Changing an antibody against TsaE, step by step

The target is the tRNA threonylcarbamoyladenosine biosynthesis protein TsaE, from Gammaproteobacteria.

Target sequence: MKHEACLKNEGETIRFGMILGESLLGGGRVYIKGSLGAGKTTLCRGVLRTFGFFGAVKSPTFTLIEPYELSSGTIYHFDLYRLTDPDELEYIGLDEYFQHGNLCLVEWPEQAGQKLPAADLEIELILKEKARRIILKPKSSKGEDICNSALNSWLKNRRHSERKTFCEYEES

Starting antibody Fv, with heavy (H:) and light (L:) chains each numbered sequentially: VH: QVQLVQSGAEVKKPGASVKVSCKAFGYTFTSYFLHWVRQAPGQGLEWVGWINPNKGKAKYAQKFQGRVTMTRDTSISTAYMELSRLRSDDTAVYYCARLKRRPGQKFLDVWGQGTMVTVSS VL: DIQMTQSPSSVSASVGDRVTIACRASQDIRRYLNWYQQRPGKAPQLLIYAASNLESGVPSRFSGSGSGTDFTLTINSLQPEDFATYYCQQSIGTQATFGGGTKLEIK

Computed backbone of the complex, before any changes:
């Protein structure tokens, strides 16, 4: 069974992120792929809203990491787009960030080579004109639980025709 | 209790090399990156590079690329900076400094006393 | 590359004065700014990290503020031991870029 959905606009990307965040309240390792402008940071903004952060969320492209220490949990938002040498991740010290209970949201994980720990959930955002196809790839038993919970919640709030029409026509 | 102790002052001629040592006390040497920073007389602080003592990997400022080598000996908790093809404008105090890391925060919390390197003909 | 500009380059003041030192980054560095104090003939010492947090043992007369591109270091009620040079340093990346320094001299 493919784990995917169609996100019609930015608002749906944020809403999906909020639903995903509900499944992430126990922490996890979420690695997010997609081209520039595919909505990775918008998805992260939705997740952070569920954790109670309503401020501006910008991708930490220059800092590599932005911490959010909230009463609901600790989130670390990575953007590895400008990472030129994966050994620079040792400079920031990954062990503290990837401890049990923390949520790590990693944009551009492919830039790290093999320096990142294993994911719980990999996400791919694919541009489809004005919409986004989101693909969820669980990588652990925790990742499967997160993926199933998020997609079930997403589908409960959608009309049957919307769920079928958009993504089915755009698949190759 | 935590301290960095550097080697003594050096006088060198242009074209020579200098190797400055920095010995760590009171902490696990391999757990912290070390920066090297220099200061020419009457001038500000200039970053030279850093070393990861755990793996021996270093990164250098572009200005020093090809002239500087940073190494370490973990058995004696000591880092080294070697600068070659010395010029008179390399005259400076050379500091080592420990990088402290916290989530979203990085700073140089412990500094060595400095090593004066004088390059004169 | 991020450039750090300090002003003034020097300031003369008396014991008991309030002194403010400015640091400007060439781009948004959020709160990733540190301040160091260097007394004459001594190594620099960490004073403030993450724009406003005092390092352990630093007197409360020191304070830091700012975010984004504009930062200040303030010394309330200047003491004789505060006559030193002060450096800001950005910590957003893996390189340490310092400002040019501000020398605080006795009037």
């Amino acid at each position: 069974m493919k784990h995917e959905a169609c996100l019609k606009n930015e608002g749906e990307t944020i809403r999906f992120g909020m639903i995903l965040g509900e499944s992430l309240l126990g922490g996890g390792r979420v690695y997010i792929k997609g081209s520039l402008g595919a909505g990775k940071t918008t998805l992260c903004r939705g997740v952070l809203r569920t954790f109670g952060f309503f401020g501006a969320v910008k991708s930490p492209t220059f800092t590599l990491i932005e911490p959010y220490e909230l009463s609901s949990g600790t989130i670390y938002h990575f953007d590895l787009y400008r990472l030129t040498d994966p050994d620079e991740l040792e400079y920031i010290g990954l062990d503290e960030y990837f401890q049990h209970g923390n949520l790590c949201l990693v944009e551009w994980p492919e830039q790290a080579g093999q320096k990142l720990p294993a994911a719980d959930l990999e996400i791919e955002l694919i541009l489809k004109e004005k919409a986004r196809r989101i693909i969820l790839k669980p990588k652990s038993s925790k990742g499967e639980d997160i993926c199933n919970s998020a997609l079930n919640s997403w589908l409960k709030n959608r009309r049957h025709s919307e769920r079928k029409t958009f993504c089915e026509y755009e698949e190759s | 209790q935590v301290q960095l102790v550097q080697s003594g002052a050096e006088v060198k001629k242009p074209g020579a090399s200098v190797k400055v040592s920095c010995k760590a006390f009171g902490y696990t040497f391999t757990s912290y990156f070390l920066h090297w920073v220099r200061q020419a007389p009457g001038q500000g602080l200039e970053w030279v590079g850093w070393i990861n003592p755990n793996k021996g990997k270093a990164k250098y400022a572009q200005k020093f690329q090809g002239r500087v080598t940073m190494t370490r000996d973990t058995s004696i908790s000591t880092a080294y900076m070697e600068l070659s093809r010395l010029r008179s404008d390399d005259t400076a105090v050379y500091y080592c400094a420990r990088l402290k890391r916290r989530p979203g925060q990085k700073f140089l919390d412990v500094w060595g006393q400095g090593t004066m390197v004088t390059v004169s003909s | 590359d991020i450039q750090m500009t300090q002003s003034p380059s020097s300031v003369s003041a008396s014991v008991g004065d309030r002194v403010t030192i400015a640091c400007r980054a060439s781009q948004d560095i959020r709160r990733y700014l540190n301040w160091y104090q260097q007394r004459p003939g001594k190594a620099p010492q960490l004073l403030i990290y993450a724009a406003s947090n005092l390092e352990s043992g630093v007197p409360s007369r020191f304070s830091g503020s700012g975010s984004g591109t504009d930062f200040t270091l303030t010394i309330n009620s200047l003491q004789p031991e505060d006559f030193a040079t002060y450096y800001c340093q950005q910590s957003i990346g893996t390189q340490a870029t310092f400002g040019g320094g501000t020398k605080l001299e006795i009037k």

All structures and binding outcomes here are computed predictions, not measurements.

Q: H:Leu99 rests against target Tyr91, and H:Pro103 against target Tyr76 and Tyr97. Is changing H:leucine 99 to glutamate and H:proline 103 to arginine bad news for binding?

A: Yes, predicted binding suffers badly, and the starting design remains the current lead. The variant cannot be placed reliably on the target. Charges may fit poorly against these aromatic rings, but neither change can be blamed alone.

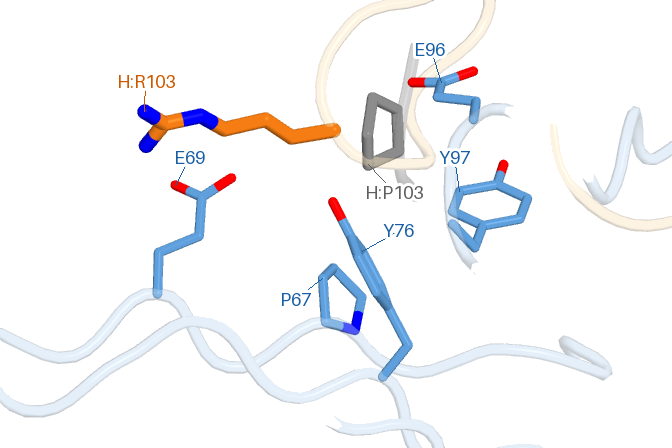
H:proline 103 to arginine, with the old side chain gray, the new one orange, and target residues including Tyr76, Glu96 and Tyr97 blue. Each close-up shows one of several predicted models, with close polar atoms joined by dashes; some don't hold up in repeat predictions, and the text doesn't count them.

Q: H:His35 touches target Tyr91 and hydrogen-bonds to it. What does H:histidine 35 to tyrosine do to affinity?

A: It reduces predicted affinity, so histidine stays. The new binding geometry is uncertain, but the larger ring may crowd target Tyr91 and spoil the hydrogen bond.

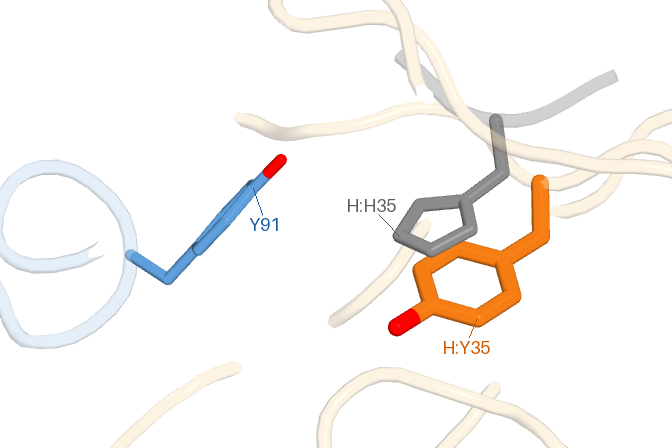
H:histidine 35 to tyrosine, beside target Tyr91.

Q: The backbone of H:Gly104 hydrogen-bonds to target Tyr97, while L:Gly93 grazes target Tyr91. Can I order H:glycine 104 to arginine with L:glycine 93 to leucine without losing binding?

A: Yes, binding is expected to hold steady, though neither change is kept. H:Arg104 forms a salt bridge with target Glu66 and meets Pro67, perhaps offsetting the lost hydrogen bond. L:Leu93 finds no lasting contact.

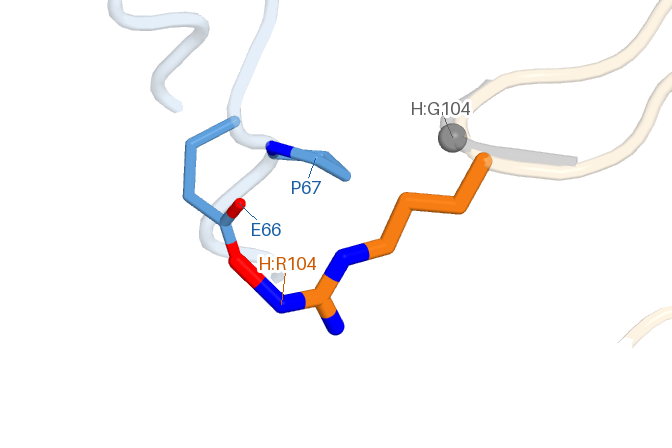
H:glycine 104 to arginine, with target Glu66 and Pro67.

Q: Should L:glycine 93 to threonine, at that same glancing contact with target Tyr91, be considered a gain-of-binding variant?

A: No, it is predicted to be neutral, and glycine stays. Threonine only brushes target Phe62, suggesting that side chains here contribute little.

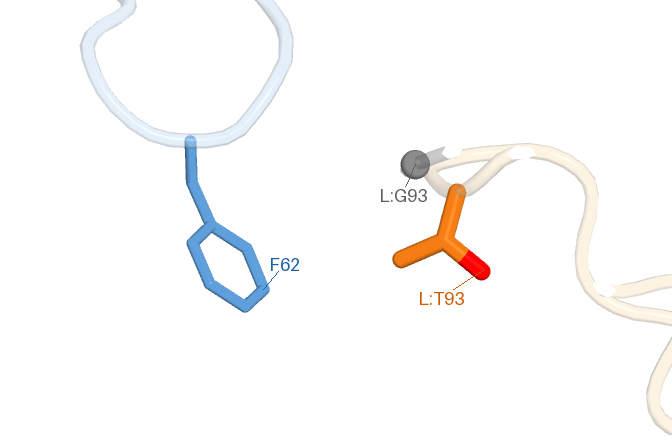
L:glycine 93 to threonine, near target Phe62.

Q: L:Ile92 lies against target Phe62 and Thr63. Can L:isoleucine 92 to leucine be regarded as beneficial?

A: No, the modelled effect is inconsequential, and the current lead stands. Leucine keeps the contact with target Thr63 but loses Phe62, apparently at little cost.

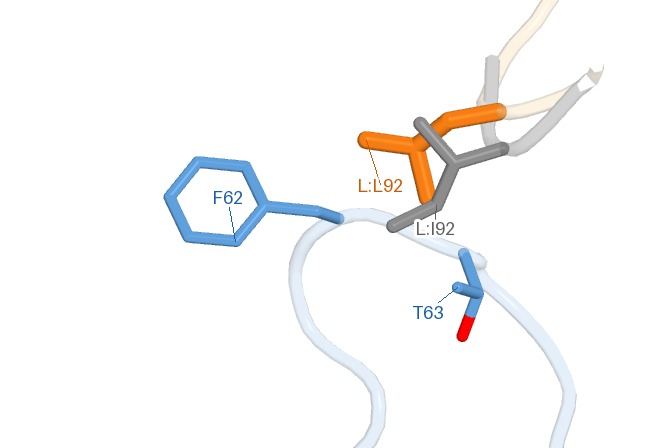
L:isoleucine 92 to leucine, with target Phe62 and Thr63.

Q: L:Gln27, in the first light-chain loop, just reaches target Phe62. Is L:glutamine 27 to valine bad news?

A: No, the prediction is neutral news, and glutamine stays. Valine sits more fully against target Phe62, but that extra nonpolar contact seems to add little.

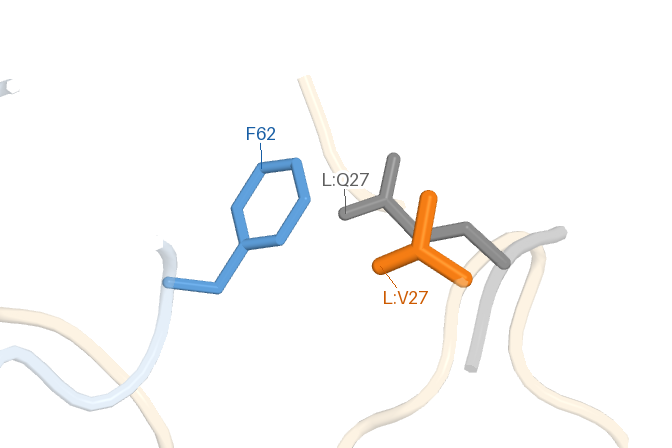
L:glutamine 27 to valine, beside target Phe62.

Q: H:Trp50 presses against target Tyr91. H:Arg101 hydrogen-bonds to the backbone of target Glu90 and Tyr91 and lies along Ile92 and Gly93. What do H:tryptophan 50 to methionine and H:arginine 101 to glutamine do to affinity?

A: They sharply reduce predicted affinity and are dropped. No dependable bound structure emerges. Losing the broad ring, arginine's long reach or both could be responsible.

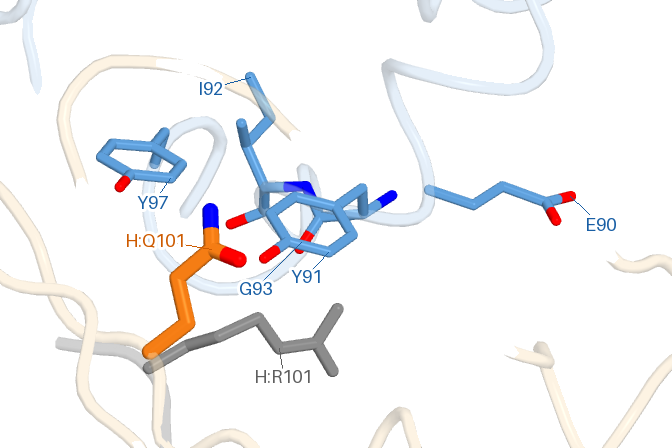
H:arginine 101 to glutamine, laid onto the earlier design's pose, with target Glu90, Tyr91, Ile92, Gly93 and Tyr97.

Q: H:Asn52, in the second heavy-chain loop, hydrogen-bonds to target Glu90. Can I order H:asparagine 52 to valine without worry?

A: No, binding is predicted to drop, so asparagine stays. The variant's placement is uncertain, but valine's side chain cannot donate a hydrogen bond, which probably explains the loss.

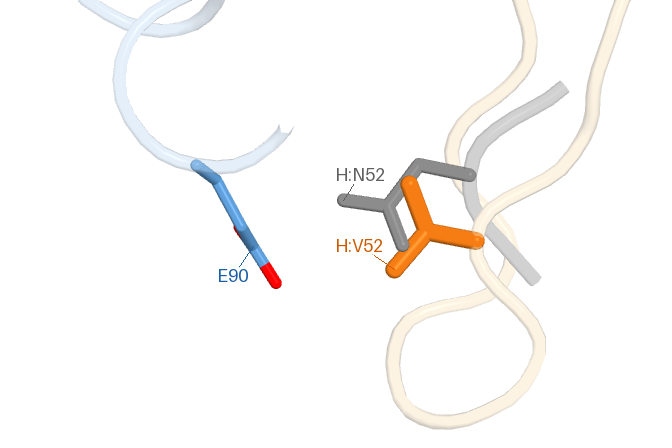
H:asparagine 52 to valine, near target Glu90.

Q: H:Lys106, in the third heavy-chain loop, leans on target Tyr91. Should H:lysine 106 to isoleucine be considered a gain-of-binding variant?

A: Yes, it gains predicted binding and becomes the current lead. Isoleucine contacts both target Tyr91 and Ile92, a hydrophobic patch that likely prefers it to a charged lysine. Elsewhere, H:Arg101 gains a salt bridge with target Glu96, and L:Tyr32 a hydrogen bond to the backbone of target Ile65.

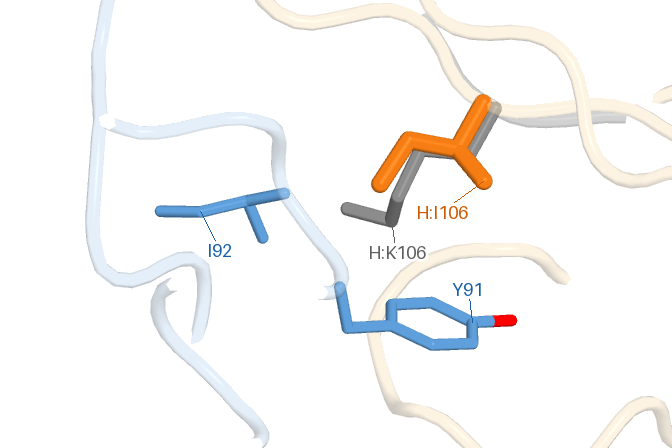
H:lysine 106 to isoleucine, with target Tyr91 and Ile92.

Q: L:Thr94 touches target Glu88 and Tyr91, and its backbone hydrogen-bonds to that tyrosine. Can L:threonine 94 to phenylalanine be regarded as beneficial?

A: Yes, it is predicted to help, and this variant becomes the current lead. The ring touches target Leu64, Leu83 and Ile92 as well as Glu88 and Tyr91. That wider hydrophobic contact plausibly outweighs losing the backbone bond, the H:Arg101 salt bridge to target Glu96, and a hydrogen bond from L:Tyr32 to target Glu66.

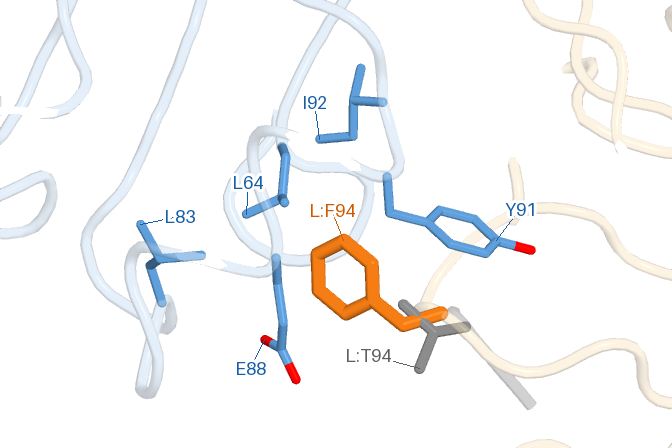
L:threonine 94 to phenylalanine, among target Leu64, Leu83, Glu88, Tyr91 and Ile92.

Q: L:Phe94 now occupies that patch, and L:Ile92 still meets target Phe62 and Thr63. Is L:isoleucine 92 to valine, together with L:phenylalanine 94 to threonine, bad news?

A: No, good news: predicted binding rises, and both changes enter the current lead. L:Val92 keeps both target neighbours, L:Thr94 recovers its backbone bond, and L:Arg30 gains a hydrogen bond to the backbone of target Lys58. Only the valine separates this design from the lower-ranked lead of two steps earlier, so it appears helpful, though its own contacts do not explain why. Whether restoring threonine helps is not isolated.

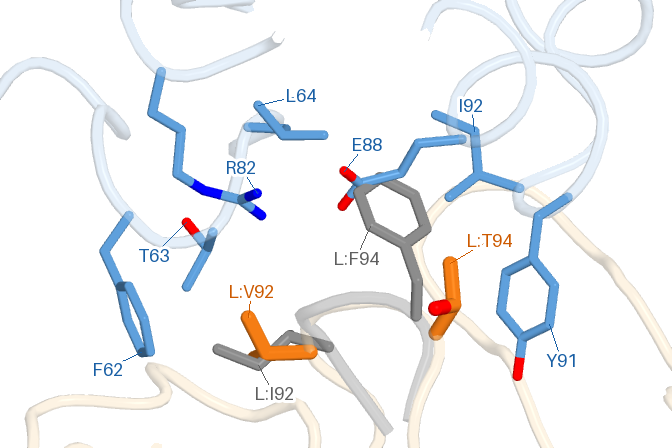
L:phenylalanine 94 to threonine and L:isoleucine 92 to valine, with target residues including Phe62, Thr63, Glu88 and Tyr91.

Q: H:Phe33, in the first heavy-chain loop, spans target Glu90 and Tyr91. What does H:phenylalanine 33 to isoleucine do to affinity?

A: It greatly reduces computed affinity, so phenylalanine stays. Isoleucine reaches target Tyr91 but not Glu90, and a hydrogen bond gained from H:Arg101 to the target Tyr91 backbone does not compensate. Covering both residues probably takes a broad ring.

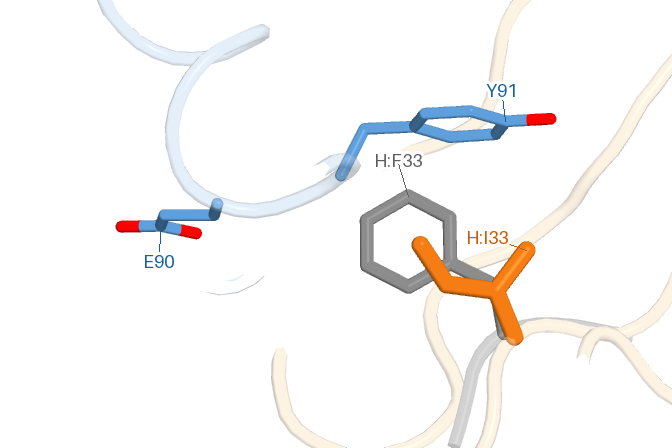
H:phenylalanine 33 to isoleucine, with target Glu90 and Tyr91.

Q: H:Gly104 still makes its backbone hydrogen bond to target Tyr97. Can I order H:glycine 104 to tyrosine without losing binding?

A: Yes, modelled binding holds steady, and the current lead is unchanged. Like arginine earlier, tyrosine swaps that bond for contact with target Pro67, seemingly an even trade.

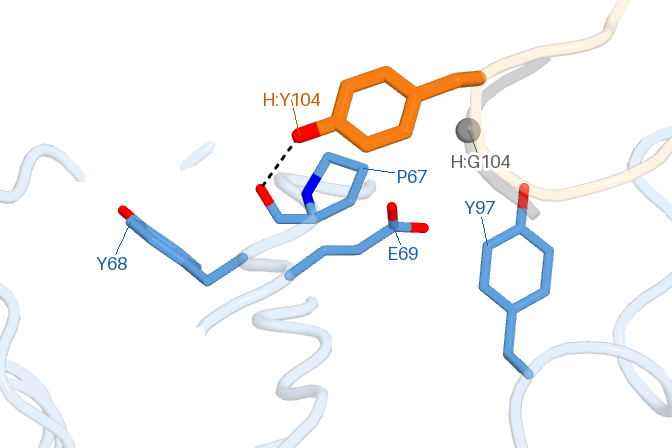
H:glycine 104 to tyrosine, with target Pro67, Tyr68, Glu69 and Tyr97.

Q: H:Trp50 flanks target Tyr91, and H:Lys57 forms salt bridges with target Asp85 and Asp87. Should H:tryptophan 50 to leucine plus H:lysine 57 to arginine be considered a gain-of-binding variant?

A: No, it loses a great deal of predicted binding and is set aside. Its bound arrangement is unresolved. Arginine preserves the charge, and both steps replacing H:Trp50 fare very poorly, so suspicion falls on losing tryptophan, although that is never tested alone.

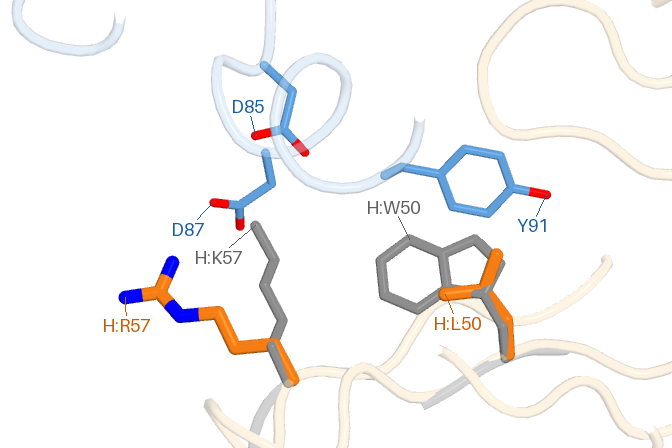
H:lysine 57 to arginine and H:tryptophan 50 to leucine, laid onto the earlier design's pose, with target Asp85, Asp87 and Tyr91.

Q: H:Phe33 covers target Glu90 and Tyr91, while H:Arg102 skims target Tyr97. Can H:phenylalanine 33 to histidine with H:arginine 102 to histidine be regarded as beneficial?

A: No, the pair is predicted to be detrimental and is not kept. H:His102 still skims target Tyr97, while H:His33 retains only target Tyr91. H:Ile106 gains contact with that tyrosine, but H:Arg101 loses its bond to the target Glu90 backbone, and H:Pro103 parts from target Glu96. As with isoleucine at H:33, uncovering target Glu90 may be the problem, though the two changes are not separated.

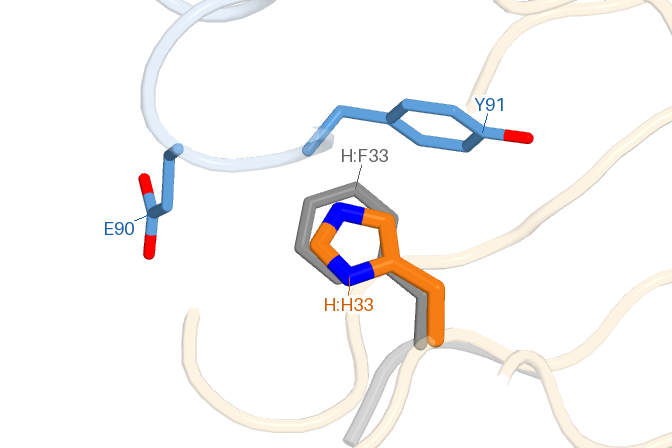
H:phenylalanine 33 to histidine, with target Glu90 and Tyr91.

The best design overall carries H:lysine 106 to isoleucine and L:isoleucine 92 to valine. It is predicted to bind far better than the start, with a confidently modelled interface.

Final sequence: VH: QVQLVQSGAEVKKPGASVKVSCKAFGYTFTSYFLHWVRQAPGQGLEWVGWINPNKGKAKYAQKFQGRVTMTRDTSISTAYMELSRLRSDDTAVYYCARLKRRPGQIFLDVWGQGTMVTVSS VL: DIQMTQSPSSVSASVGDRVTIACRASQDIRRYLNWYQQRPGKAPQLLIYAASNLESGVPSRFSGSGSGTDFTLTINSLQPEDFATYYCQQSVGTQATFGGGTKLEIK

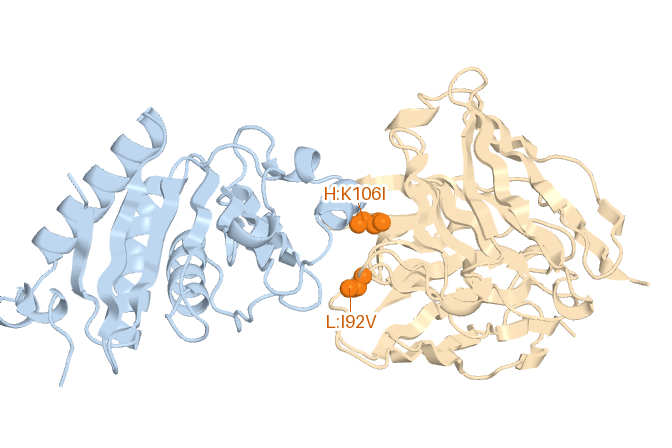
The final complex, with the target pale blue, the binder pale orange, and side chains that differ from the start as orange spheres.

The predictions favor a binder that surrounds target Glu90, Tyr91 and Ile92. That means broad aromatics at H:Phe33 and probably H:Trp50, compact hydrogen-bonding side chains at H:His35 and H:Asn52, and a hydrophobic one at H:Ile106. Nonpolar H:Leu99 and H:Pro103 and backbone-binding H:Arg101 look worth keeping, though they are only changed in pairs. H:Lys55 and H:Lys57 complement the target's nearby acids.

On the light chain, the predictions favor a small branched valine at L:92 against target Phe62 and Thr63, while L:94 accommodates threonine or phenylalanine. L:27, L:93 and H:104 tolerate the changes tried without benefit. The things to avoid appear to be shrinking the aromatics around target Tyr91, putting charge at the nonpolar contacts, enlarging H:His35, and taking partners away from target Glu90.